A binder at this site on a DNA-binding protein from Clostridia faces a mixed chemical problem. It must pair with the exposed backbone of a strand, cover scattered nonpolar side chains and accommodate both acidic and basic neighbors. The structures and binding effects described here are computed, and none has been tested experimentally.

Target sequence: MNYMKTGNTYILRIDRGEDIVKAVNDFCRLENITLGSLSGLGAVDSAKLGLYSIEKQEYIVNEFEGEYEITSLIGNITTKDSIPYIHMHMTISDITGAVMGGHLSEARVAVTCEIVIRTAEGTIEREPDPVIGINMMVFPESSL

Starting 84-residue minibinder: MKIKQKQWYYSAKTQQFYDDVQRFLSDEDLAEEAIEKYADFVDENGSDDDIEFFRMGLEMLKDYRDYYSDEFLDLLDDYLDQFQ

Structure prediction before any mutation:
């Protein structure tokens, strides 16, 4: 992986054979990125993309192997227990142009993955929500 | 070109464990705490997919073995043996 920083912007290149989720998590810890947004594109040869069922409190995850374009990668960076927490969704397309996607659990880069991270000052923590069952952003009480 | 598609069904707690493992890869104490907390849940309540996803998280930590003590690596192997 290689990167450049300019102002509050990071430009990343994740290389063939590297995992996107792992690389972004490692990077955000290294640079202490605690609040921001992320977008990217590239190609993967393996991906796990899912959907959360509130009713069952379960993830339904599809595993894809083959050649895919990353048609969108979007996410945000917050914290949980003061450690960066990266939440990403991804869409991929196959050789026919069919598109599929979901919550990104893991994906291996096939050619390259190019990511822009925009940072902001401050923090937003996440906590497990006992009703919804996932880690949700927690905002301070309103001080309008 | 061959497109493989497999479906997994696992709990929110299993996803939380898998997320935490990826967040804690270089921090042995946090990773151990996450494993211990989740192992009790999966032992009592885990489906086959929960167990296999737990095992995949443990295997991911082993790819970072250079960050970990021998005691922690032994712990990972013990859990992998328990949850075959």
């Amino acid at each position: 992986m290689n990167y450049m920083k300019t102002g509050n912007t990071y430009i990343l290149r994740i290389d063939r054979g590297e995992d996107i989720v792992k690389a972004v998590n490692d990077f955000c810890r290294l640079e202490n990125i605690t609040l921001g947004s992320l977008s990217g594109l590239g190609a993967v040869d393996s991906a796990k993309l899912g959907l959360y069922s509130i009713e069952k409190q379960e993830y339904i995850v599809n595993e894809f192997e083959g050649e895919y374009e990353i048609t969108s990668l979007i996410g945000n960076i917050t914290t949980k227990d003061s450690i960066p927490y990266i939440h990403m969704h991804m869409t991929i397309s196959d050789i026919t142009g069919a598109v599929m996607g979901g919550h990104l659990s893991e994906a291996r880069v096939a050619v390259t993955c190019e990511i822009v991270i925009r940072t902001a000052e401050g923090t937003i923590e996440r906590e497990p929500d006992p009703v919804i069952g996932i880690n949700m952003m927690v905002f301070p009480e309103s001080s309008l | 070109m061959k497109i493989k598609q497999k479906q997994w069904y696992y709990s929110a707690k299993t996803q939380q464990f898998y997320d935490d493992v990826q967040r804690f890869l270089s921090d042995e104490d946090l990773a151990e705490e996450a494993i211990e907390k989740y192992a009790d849940f999966v032992d009592e309540n885990g489906s086959d997919d929960d167990i296999e996803f737990f095992r995949m998280g443990l295997e991911m930590l082993k790819d970072y073995r250079d960050y970990y003590s021998d005691e922690f690596l032994d712990l990972l192997d013990d859990y992998l043996d328990q949850f075959q």

The binder's strand runs along target residues Y59 to E63, while its first and third helices cover the adjoining surface. Each variant is built on the current lead, initially this starting design, and replacements always refer to binder residues.

## Variant 1

Our model estimates that A12G+Q22E+Y64V greatly diminishes binding. In the lead, A12 rests on target Y52, Q22 on target V21, and Y64 on target K22 while hydrogen bonding to target D26. The variant cannot be placed reliably. Trimming two side chains and adding a charge beside valine could each contribute.

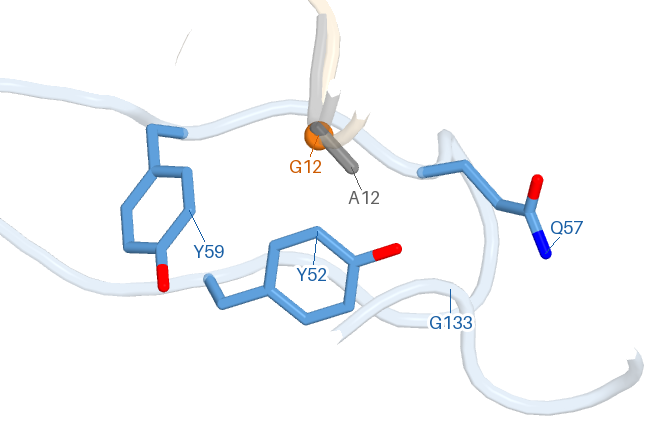
A12G beside target Y52, Q57, Y59 and G133, with the old side chain gray, the new one orange and target residues blue. Dashes in these pictures mark polar contacts in a single prediction; the text goes by what most predictions agree on, which may be fewer bonds.

## Variant 2

Y10V+Y67E likely makes a much tighter binder, and it becomes the current lead. V10 keeps the backbone hydrogen bond to target Y59 but gives up tyrosine's packing on target Y59 and V61. Binder F53 now reaches that V61, and position 67 makes no lasting contact either way. Valine's preference for strands may help, though neither replacement is tested alone.

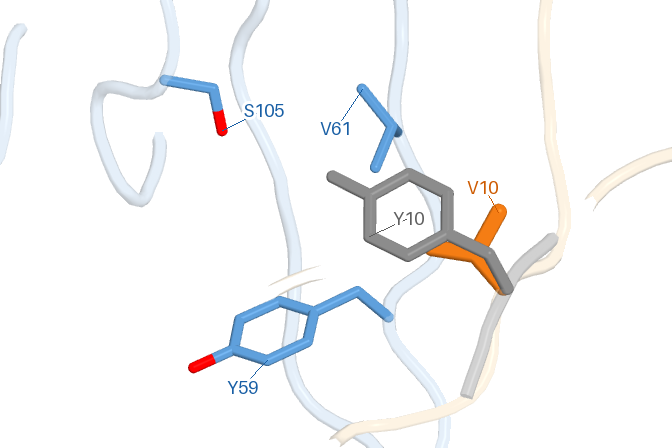
Y10V with target Y59, V61 and S105.

## Variant 3

If you make W8L+A12V+Q22S, predicted binding goes down. V12 adds packing on target Y52 and Q57, but L8 no longer covers target V61. S22 loses glutamine's packing on target V21 and its hydrogen bond to the target S105 backbone. The losses apparently outweigh the gain.

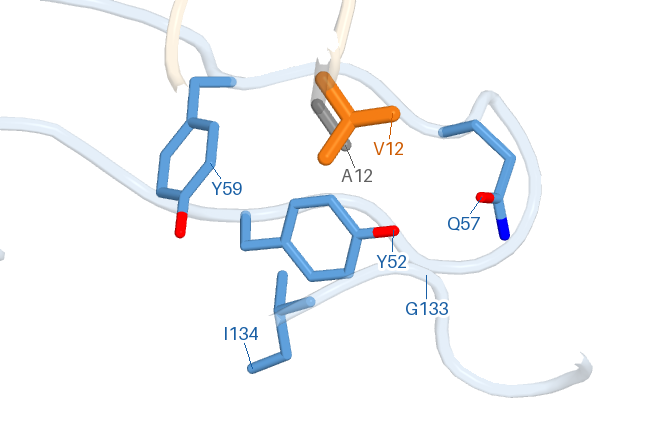
A12V with target Y52, Q57, Y59, G133 and I134.

## Variant 4

It seems from the model that Q5L+A12L+F24T is very unfavorable to binding. No dependable arrangement emerges. Leucine cannot reproduce Q5's hydrogen bond to target N62, and threonine offers less surface than F24 for target I83. L12 might also crowd the spot where alanine's backbone bonds to target Q57.

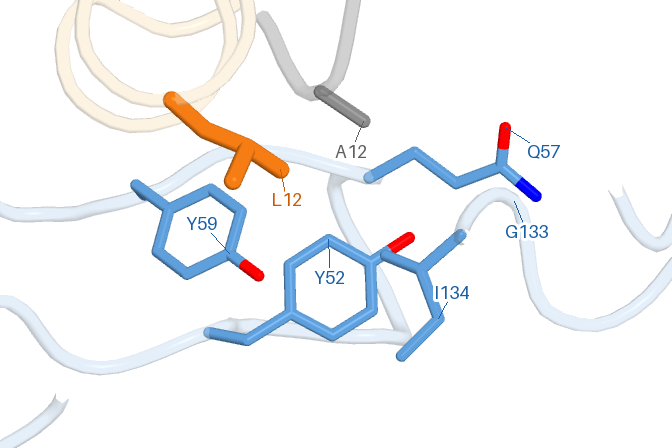
A12L laid onto the earlier design's pose, with target Y52, Q57, Y59, G133 and I134.

## Variant 5

Here's my read on K6P+F53E: probably a large loss in affinity. Proline, which has no amide hydrogen and fits strands poorly, loses K6's backbone hydrogen bond to target E63. E53 trades packing on target V61 for a salt bridge with target K48, which seems insufficient compensation.

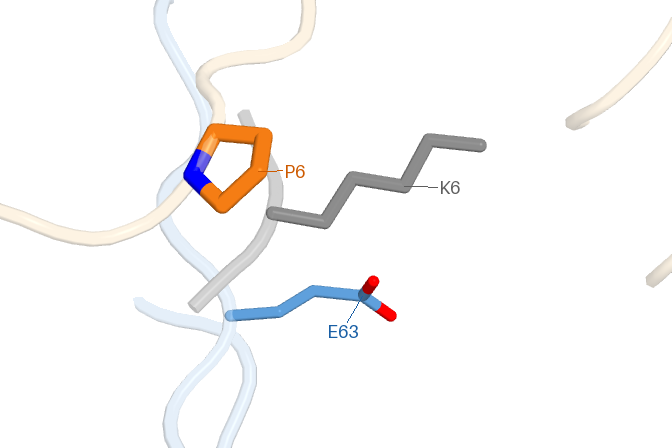
K6P with target E63.

## Variant 6

In the V10I+S11I+L30Y variant, the predicted hold on the target is far weaker. In the lead, V10 pairs with target Y59, S11 grazes target Q57 and E58, and L30 lies against target I83. All three side chains grow, so crowding is plausible, but the modeled complex is too uncertain to show a cause.

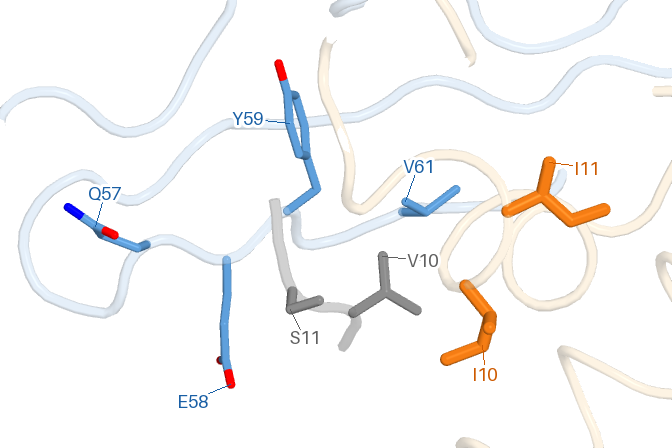
V10I and S11I laid onto the earlier design's pose, with target Q57, E58, Y59 and V61.

## Variant 7

Our model estimates that V10W+D19T sharply reduces binding. W10 keeps its backbone bond and adds packing on target K48 and V61, while T19 meets target Y85 where aspartate only brushed target H103. However, binder W8 and F53 both lose target V61, suggesting that the large ring displaces useful neighbors.

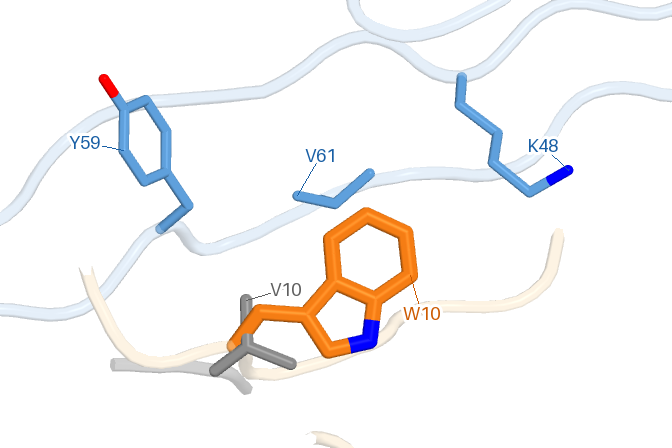
V10W with target K48, Y59 and V61.

## Variant 8

W8L+A12V+Y38H likely leaves the binder neither tighter nor looser, so the lead stays. L8 again loses target V61 and V12 gains target Y52 and Q57, changes that may cancel. Position 38 has no stable target contact before or after. Comparison with variant 3 hints that Q22S was costly there.

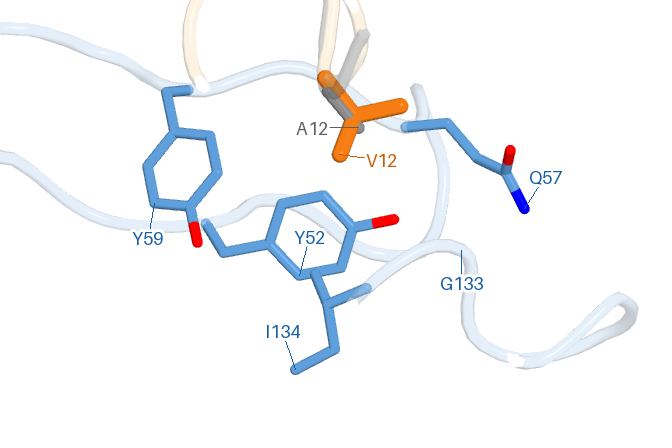
A12V with target Y52, Q57, Y59, G133 and I134.

## Variant 9

If you make I3W+W8R, binding is expected to fall. W3 extends isoleucine's contact with target D94 to target G66 and Y68. R8 keeps the strand pairing and forms a salt bridge with target E63, but leaves target V61. An exposed ion pair may be worth less than that nonpolar cover.

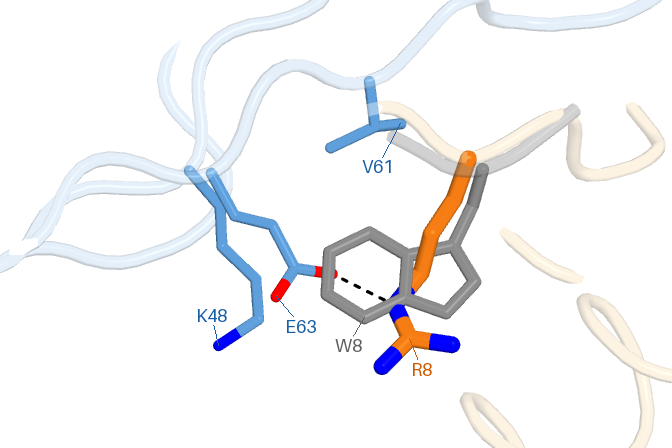
W8R with target K48, V61 and E63.

## Variant 10

It seems that Q22S+L25M+D63R is favorable to predicted binding, and all three carry forward. S22 touches target V21 but loses the bond to target S105, and M25 sits on target K22 as leucine did. R63 forms a salt bridge with target E106, where aspartate had no steady contact. This charge reversal is a plausible source of the gain, though it is not isolated.

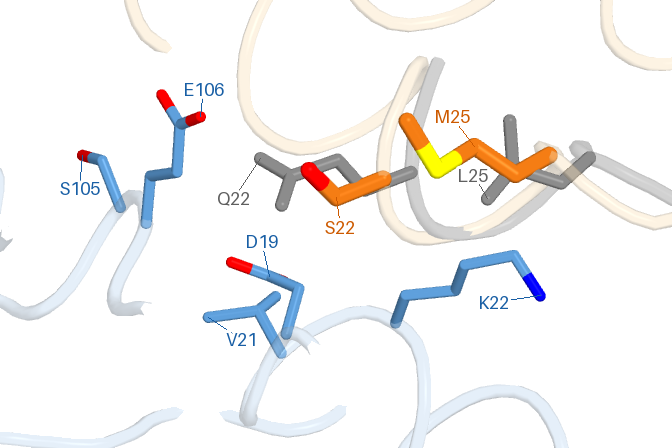
Q22S and L25M with target D19, V21, K22, S105 and E106.

## Variant 11

My read on R23N+Y64F is a probable large drop in affinity. R23's long side chain hydrogen bonds to the backbone of target K80, I83 and P84. The shorter N23 loses these bonds, bonding instead to target N25 and I86. F64 still rests on target K22, which makes arginine's removal the likelier cause.

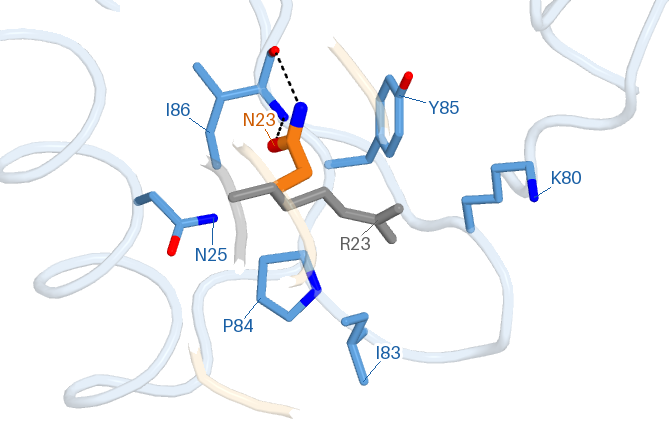
R23N with target N25, K80, I83, P84, Y85 and I86.

## Variant 12

In the Y9R+M56S variant, the modeled hold on the target is essentially unchanged, and the lead stays. R9 retains tyrosine's packing on target I60 and adds a salt bridge with target E58. S56 largely gives up methionine's contact with target K48, which binder F53 picks up. The effects may offset each other.

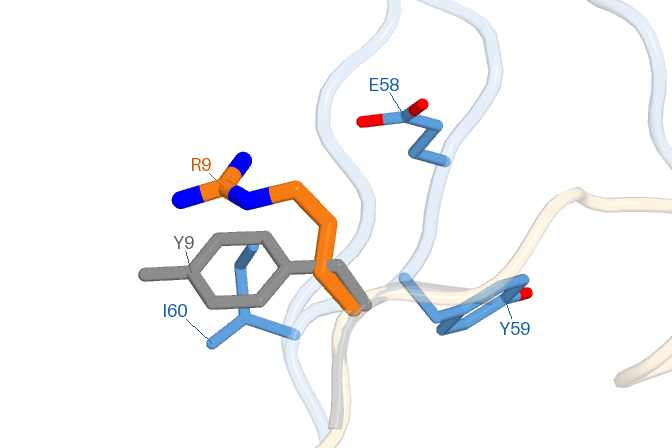
Y9R with target E58, Y59 and I60.

## Variant 13

Our model estimates that Y9R+A12V+M56S boosts binding, making this the current lead. R9 and S56 behave as in variant 12, so the comparison isolates A12V. Valine keeps alanine's backbone bond to target Q57 and adds packing on target Y52, Q57 and Y59. Its compact branch appears to fill space between them.

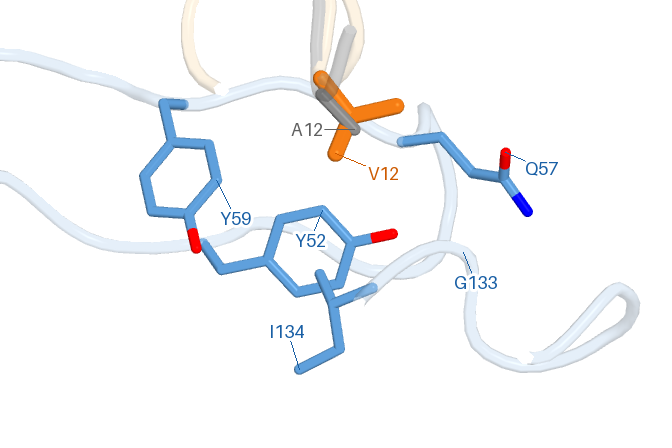
A12V with target Y52, Q57, Y59, G133 and I134.

## Variant 14

Y18F+M60L likely makes binding neither stronger nor weaker, and it is not kept. F18 loses the hydroxyl's hydrogen bonds to target K48 and E106 but packs against both and target S105. L60 touches target E106 as methionine did. The ring may matter more than its hydroxyl.

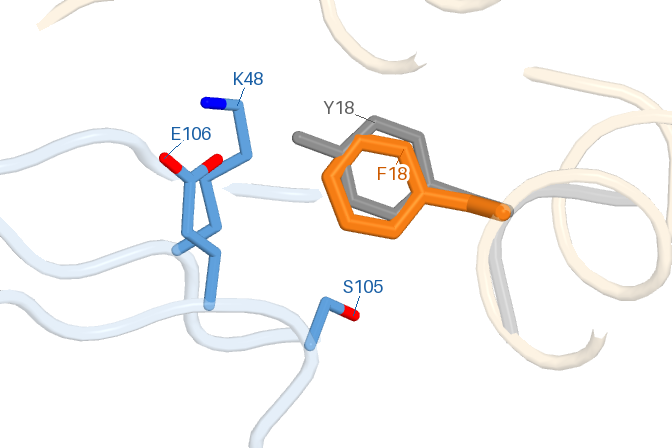
Y18F with target K48, S105 and E106.

## Variant 15

If you make D19N+S26E, predicted binding drops steeply. Binder D19's hydrogen bond to target H103 gives way to N19 packing on target Y85. Binder S26 hydrogen bonds to target D26, whereas E26 places a negative charge beside it. Lost bonds and repulsion could both contribute.

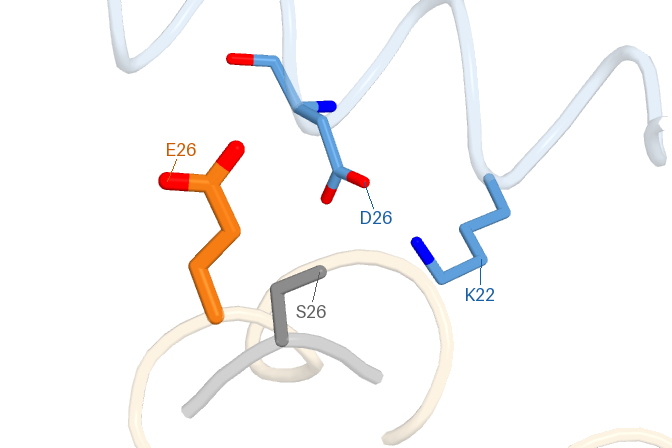
S26E with target K22 and D26.

## Variant 16

It seems from the model that V10I+V12A+S22N is unfavorable to binding. I10 adds packing on target Y59 and V61, and N22 improves on serine's glancing contacts by meeting target V21 and bonding to the target S105 backbone. But A12 surrenders valine's packing on target Y52, Q57 and Y59, a loss consistent with variant 13.

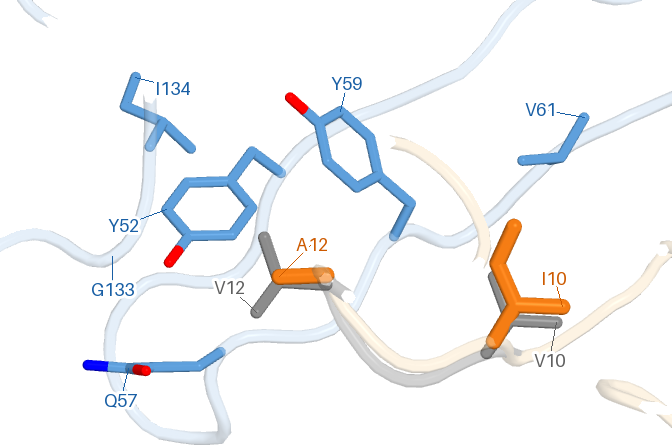
V12A and V10I with target Y52, Q57, Y59, V61, G133 and I134.

## The resulting design

Variant 13 is the best overall, predicted to bind far better than the start through a confidently modeled interface. It carries Y9R+Y10V+A12V+Q22S+L25M+M56S+D63R+Y67E.

Final sequence: MKIKQKQWRVSVKTQQFYDDVSRFMSDEDLAEEAIEKYADFVDENGSDDDIEFFRSGLEMLKRYRDEYSDEFLDLLDDYLDQFQ

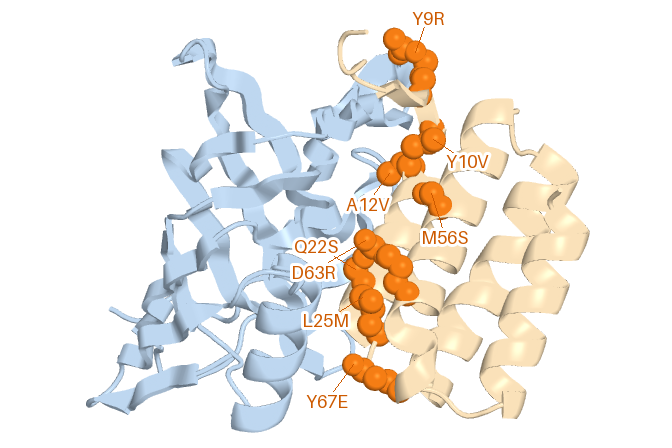
The whole final complex, with the target pale blue, the binder pale orange and side chains that differ from the start as orange spheres.

## What this target wants

The predictions favor unbroken backbone pairing from binder positions 6, 8, 10 and 12 to target E63, V61, Y59 and Q57. Valine at 12, against the target tyrosines, is the best-supported side chain choice. The other preferences are inferred from combined replacements. They point to a compact valine at 10, with aromatic W8 and F53 covering target V61, a ring at 18, and F24 against target I83.

On the polar side, the predictions favor R23 reaching the target backbone, binder D19 bonding to target H103, and binder S26 bonding to target D26. In the final model, R9, R63 and E67 pair with target E58, E106 and K22, respectively.

The predictions argue against proline in the strand, large rings at 10, glycine or leucine at 12, a shortened side chain at 23, an acid beside target D26, and trading cover of target V61 for a salt bridge.